Client: The target is the flavin prenyltransferase UbiX: MKKKIVVAITGASGAIYARLLLEKLSQLNDQIQEVAVVMSDNAKDVWRFELDNEDFSKYDYHFYAKNDFMAPFASGSARFDTMVIVPCSMGTLGRIAGGISDDLITRAADVILKERRKLILVARDTPLNLIHIRNMETVTEAGGIICPAIPSYYSKPKTIEELAMTVVNRVIDLIGLEHDSYRWSEE

My starting minibinder is: QTMREGWEYVDSLPPEDRAKMLALMKEVKAERLAAGQLIVITGDSPDDLEQTARNFLAVLEVAKRRLQ

Co-folded model of the target and the binder:
Amino acid sequence: MKKKIVVAITGASGAIYARLLLEKLSQLNDQIQEVAVVMSDNAKDVWRFELDNEDFSKYDYHFYAKNDFMAPFASGSARFDTMVIVPCSMGTLGRIAGGISDDLITRAADVILKERRKLILVARDTPLNLIHIRNMETVTEAGGIICPAIPSYYSKPKTIEELAMTVVNRVIDLIGLEHDSYRWSEE
Amino acid sequence: QTMREGWEYVDSLPPEDRAKMLALMKEVKAERLAAGQLIVITGDSPDDLEQTARNFLAVLEVAKRRLQ
């Protein structure tokens, strides 16, 4: 069954992860019914700085503002089955853990969790304080998946893009999409 | 000054100047990263977000001077 995916982009450093995910999803159209994107205002500013003002609208996705509660994924009836927050700020994580749904990103996460659908949080912060860790525990208990932005080095990546793709490929696996990637196991 | 105010300044420039400013900012960012002059951000706390803004503003200020 084709996936309906929400991609939420917050203002944590790591816009490259979001860019690479959107690119990879565009290559997997045969498995995807819809991708909806929501970006915070901070995410747009960080994207422009980190990615040299690259135009995020070049991707053929529907982009929603974080205050657009008319977006379909603000309701469980739209049947979006997966949500990815990439990168996920500790502030966003904390609001989700606290049951706060005061913008479109946290509302969509609340809907995904209450419908027992898949929520993937690409957390990026170091070091972590006890509050961060307890919030991760709470989200995990509620059924969310904490997928830290921790790259793998076994494939010996030679570029920043290759390194960041090791995280993105893990996210693609967690979504449940088939893709070509480096894997340890051979057939 | 905030990162948003900095982008608003860039966006307010006439089109020719805006294109030149964006190219200069890309160049300055690369130079300062290669020289180790931007503090690498590993977290997203309020202090880390302020450091991102400081990195951005440092790049913007150098680019402004070069545009003149």

Where does it sit?

Consultant: Against a target helix carrying Asp45, Arg48 and Phe49, and nearby loops, including Arg124 to Thr126. All structures and binding effects here are inferred by computation, not observed.

Client: The first round makes the binder substitutions Trp7→Glu and Asn55→Val. Trp7 lies against target Asp45, Arg48 and Phe49, hydrogen-bonding to Asp45's backbone; Asn55 also touches Phe49. Harmful or helpful?

Consultant: Very harmful, the predictions suggest. No reliable pose emerges, perhaps because glutamate replaces a broad ring with negative charge beside target Asp45.

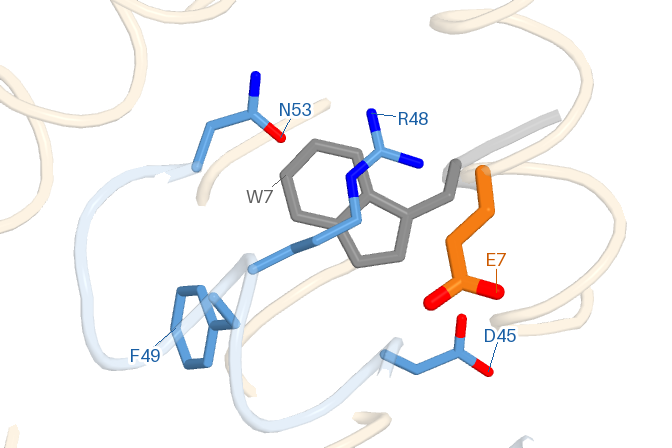
Trp7→Glu overlaid on the earlier pose, with the old side chain gray, the new orange, and target Asp45, Arg48 and Phe49 blue. These views use one predicted model apiece and draw its polar contacts as dashes; the text counts only contacts that most of the models share.

Client: Ile41's backbone bonds to target Arg124, and Asp44 grazes target Asp125. Would Ile41→Val with Asp44→Ala outcompete the running best?

Consultant: Plausibly not; they look evenly matched. Val41 keeps the bond and touches target Ser13, while Ala44 meets target Ser89 and bonds backbone to backbone with Met90. These extra contacts bring no evident gain, and neither substitution is kept.

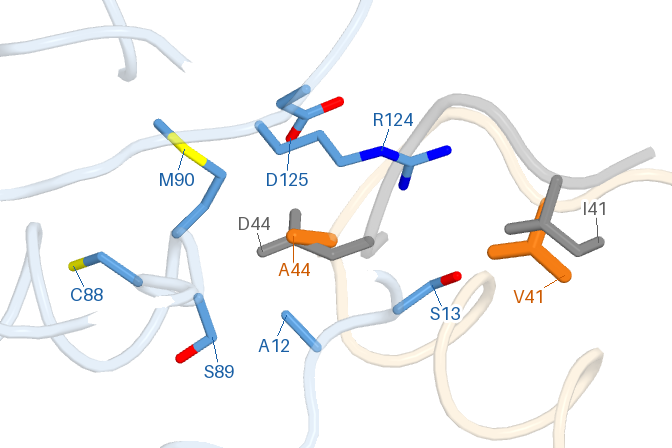
Asp44→Ala and Ile41→Val, with target Ser13, Ser89, Met90 and Arg124.

Client: Is binding preserved with Trp7→Tyr and Lys26→Tyr? Trp7 covers the target helix, and Lys26 rests on target Asp52.

Consultant: No, predicted binding is greatly reduced, with no dependable placement. Tyrosine may be an inadequate stand-in for the larger tryptophan, though losing Lys26 could also matter.

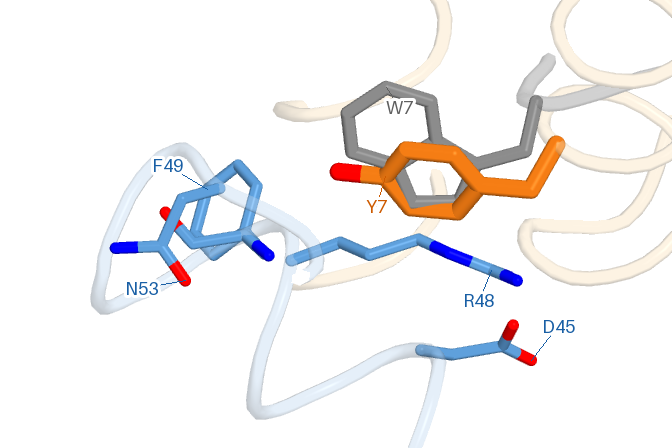
Trp7→Tyr, with target Asp45, Arg48 and Phe49.

Client: Asp11 forms a salt bridge with target Arg48, and Thr42 touches target Thr126. True or false: with Asp11→Ile and Thr42→Ile, the binder falls behind the running best.

Consultant: True, it is predicted to bind less well. Its pose is uncertain; removing the bridging charge or the threonine hydroxyl could be responsible.

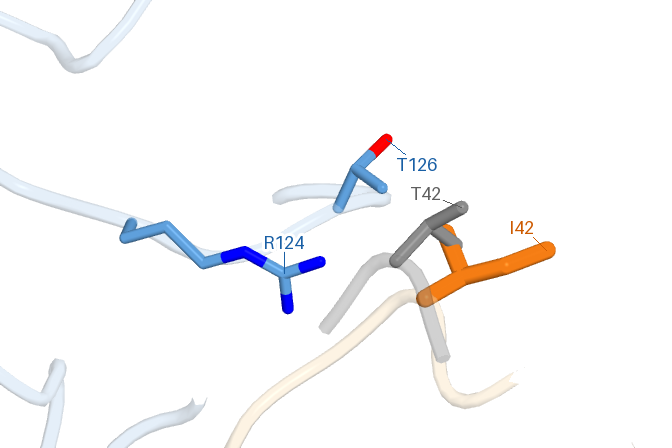
Thr42→Ile, with target Arg124 and Thr126.

Client: Might Asp11→Asn with Ser45→Arg bind more poorly? Asp11 has that salt bridge, while Ser45 only brushes target Asp125.

Consultant: Yes, much poorer binding is expected, and the binder finds no clear position. Asparagine resembles aspartate but is neutral, so charge may matter, or arginine may crowd the loop.

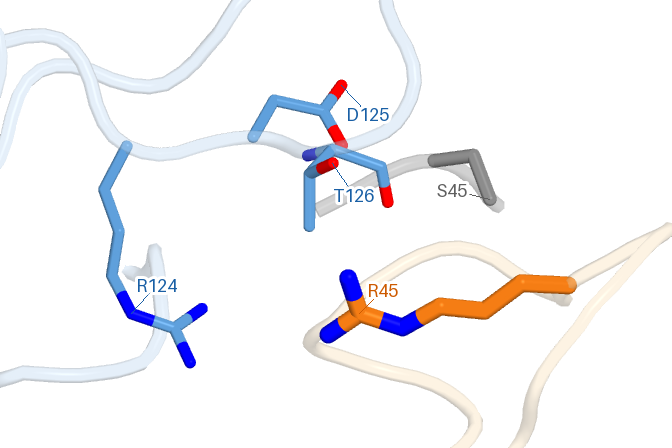
Ser45→Arg overlaid on the earlier pose, with target Arg124, Asp125 and Thr126.

Client: Pro14 has no lasting target contact, and Ile41 has its backbone bond to target Arg124. Are Pro14→Ser and Ile41→Pro harmful or helpful?

Consultant: Neither, apparently: predicted binding is similar, so the start remains the running best. Neither new residue holds a contact. Proline lacks a backbone amide hydrogen, but a new salt bridge from binder Asp44 to target Arg124 may offset the lost bond.

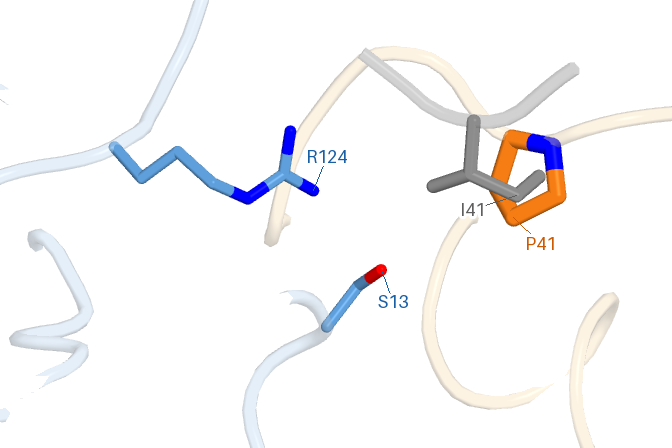
Ile41→Pro, with target Ser13 and Arg124.

Client: Would Lys29→Phe with Thr42→Glu outcompete the running best? Lys29 touches target Phe49, bonds to the backbones of Phe49 and Glu50, and pairs with Asp52. Thr42 meets target Thr126.

Consultant: No, it is predicted to lose badly, without a trustworthy pose. Lysine seems to cap the end of the target helix, which phenylalanine cannot do, and glutamate may suit the loop poorly.

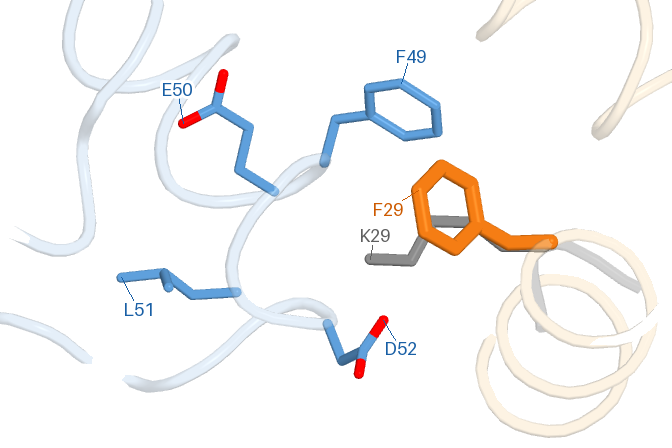
Lys29→Phe overlaid on the earlier pose, with target Phe49, Glu50 and Asp52.

Client: Leu22 contacts target Asn53, and Phe56 leans on target Phe49. Does binding survive Leu22→Val with Phe56→Leu?

Consultant: It is reduced in the prediction, and the placement is unresolved. Both side chains shrink, which may loosen the packing.

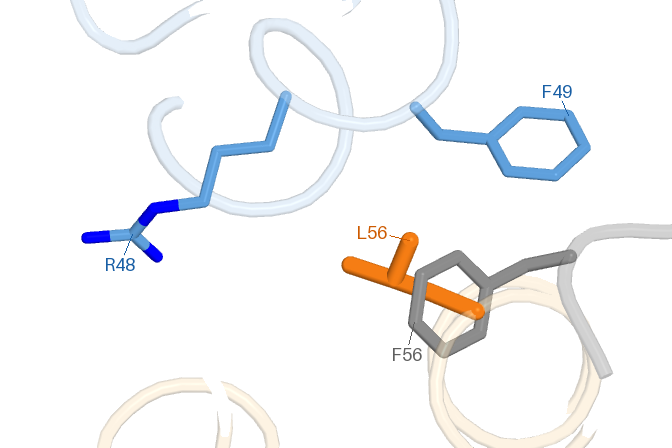
Phe56→Leu, with target Arg48 and Phe49.

Client: Asp44 and Leu49 scarcely reach target Asp125 and Gly11, respectively. True or false: Asp44→Ser with Leu49→Gln weakens binding.

Consultant: False; predicted binding is far better, making this the running best. Ser44 nestles against target Ser89 and Asp125, hydrogen-bonding to Asp125 and Met90's backbone. Gln49 only skims the target. A small hydroxyl replacing an acid near another acid is the likelier explanation, although neither substitution appears alone.

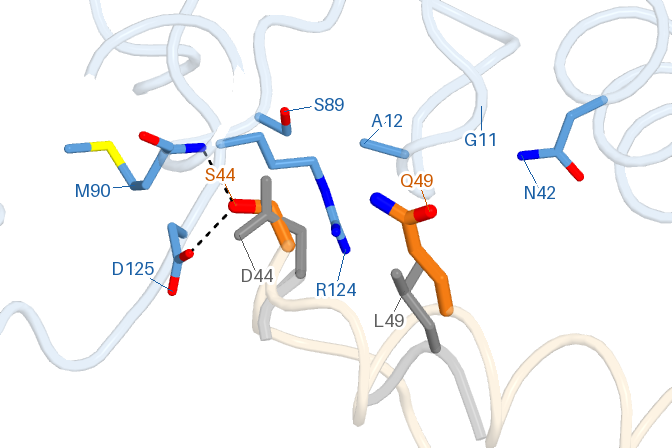
Asp44→Ser and Leu49→Gln, with target Gly11, Ser89, Met90 and Asp125.

Client: In that design, Met3 sits on target Asp45, Val46 and Phe49, and Thr42 hydrogen-bonds to target Thr126's backbone. Might Met3→Asn with Thr42→Tyr bind more poorly?

Consultant: Yes, far poorer binding is expected, with no convincing arrangement. Asparagine probably sacrifices hydrophobic packing, and tyrosine may be too bulky for the loop.

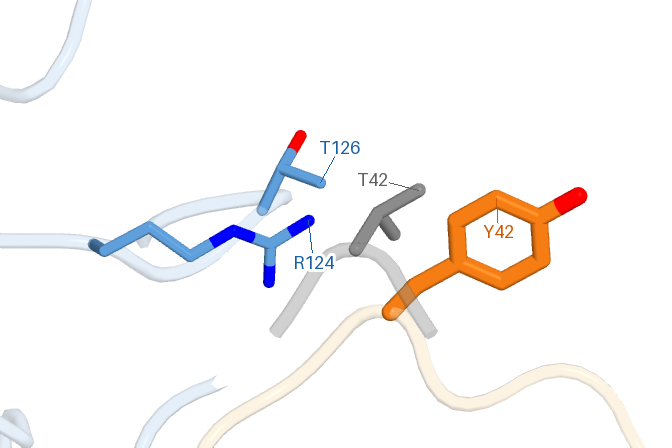
Thr42→Tyr, with target Arg124 and Thr126.

Client: Do Ser44→Phe and Ser45→Asp hurt or help? Ser44 bonds to target Met90 and Asp125; Ser45 lightly touches Asp125.

Consultant: They apparently hurt predicted binding severely. Neither new residue stays in contact, and binder Ile41 and Thr42 lose backbone bonds too. Bulk and negative charge near target Asp125 may dislodge the loop.

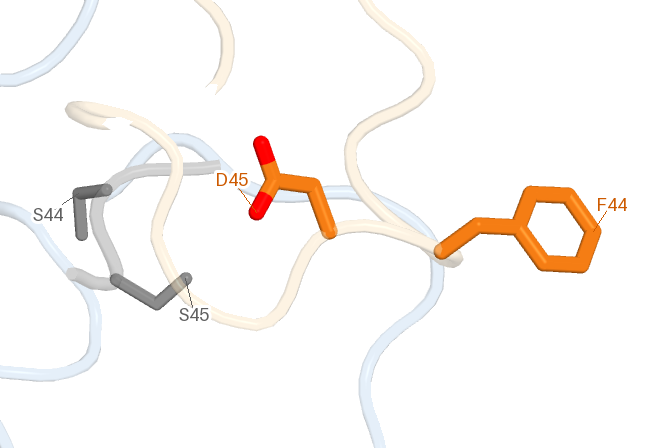
Ser44→Phe and Ser45→Asp, with the old binder overlaid on the new pose.

Client: Would Asp11→Gly with Ile41→Arg beat the running best? Asp11 pairs with target Arg48; Ile41 now touches target Ser13 besides bonding to Arg124.

Consultant: No, it is expected to lose heavily. Both positions disengage, binder Arg18 loses its salt bridge to target Glu54, and binder Thr42's backbone switches from target Thr126 to Arg124. That suggests a shifted interface, possibly helped along by glycine loosening the first helix.

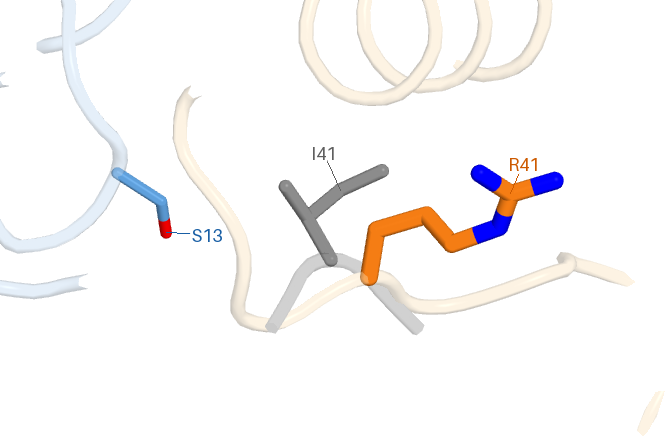
Ile41→Arg, with target Ser13.

Client: Is binding preserved with Asp47→Glu and Thr52→Ile? Asp47 has no stable contact, and Thr52 just reaches target Val46 and Phe49.

Consultant: Preserved and improved, by prediction, so both carry forward. Ile52 fits against target Ser13 and Val46, while Glu47 remains unengaged. Added hydrophobic packing is the probable reason, though the pair is not separated.

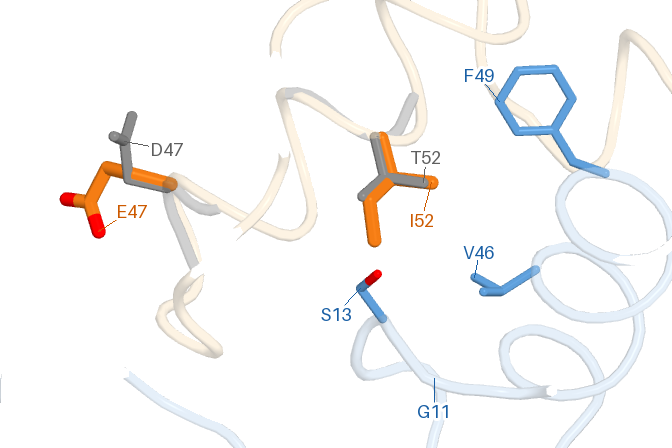
Thr52→Ile and Asp47→Glu, with target Ser13, Val46 and Phe49.

Client: Thr42 bonds to target Thr126, and Ser44 to target Met90 and Asp125. True or false: Thr42→Asp with Ser44→Ile binds less well than the new running best.

Consultant: True, much less well in the prediction, which settles on no pose. Both hydroxyls disappear, presumably taking their hydrogen bonds along.

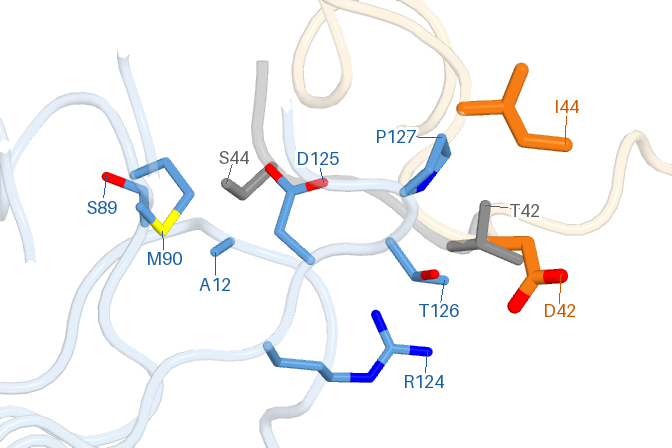
Ser44→Ile and Thr42→Asp overlaid on the earlier pose, with target Met90, Asp125 and Thr126.

Client: Asp11 and Lys29 form salt bridges with target Arg48 and Asp52, respectively. Might Asp11→Gly with Lys29→Glu weaken binding?

Consultant: Yes, far weaker binding is expected, and the geometry is uncertain. Neither replacement can form those bridges, and glutamate probably repels target Asp52.

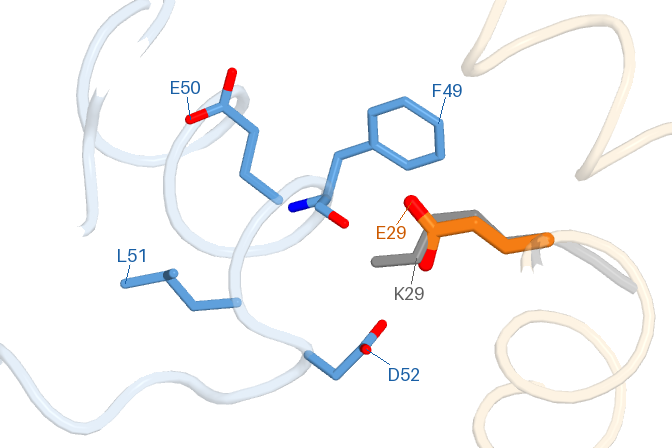
Lys29→Glu overlaid on the earlier pose, with target Phe49, Glu50 and Asp52.

Client: Which design is best overall?

Consultant: The one carrying Asp44→Ser, Leu49→Gln, Asp47→Glu and Thr52→Ile, predicted to bind far better than the start: QTMREGWEYVDSLPPEDRAKMLALMKEVKAERLAAGQLIVITGSSPEDQEQIARNFLAVLEVAKRRLQ

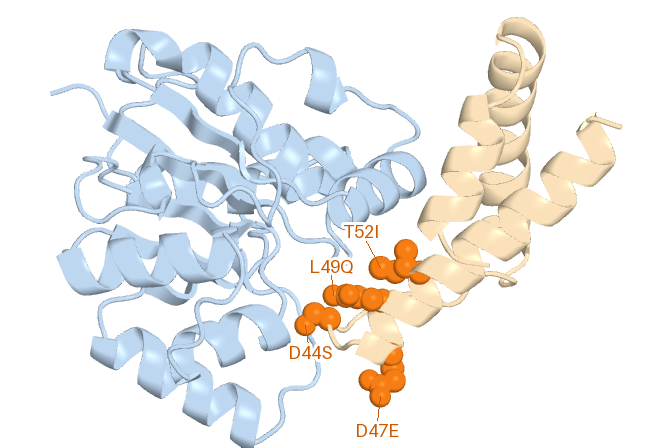
The final complex, with the target pale blue, the binder pale orange and the changed side chains as orange spheres.

Client: What does this target want from a binder?

Consultant: The predictions favor surrounding target Phe49 with mostly hydrophobic side chains: binder Met3, Trp7, Phe56 and Val59, alongside Asn55, with Ile52 extending the packing to target Val46. Complementary charges border this patch, with binder Arg4, Asp11 and Lys29 facing target Asp45, Arg48 and Asp52.

In the binder's loop, they favor small hydroxyl residues, Thr42 and Ser44, for hydrogen bonding, while position 41 tolerates valine or proline. They disfavor bulky or acidic residues at 42 and 44, shrinking the aromatics, and removing the charges at 11 and 29. Every round pairs its substitutions, so these individual preferences remain inferences.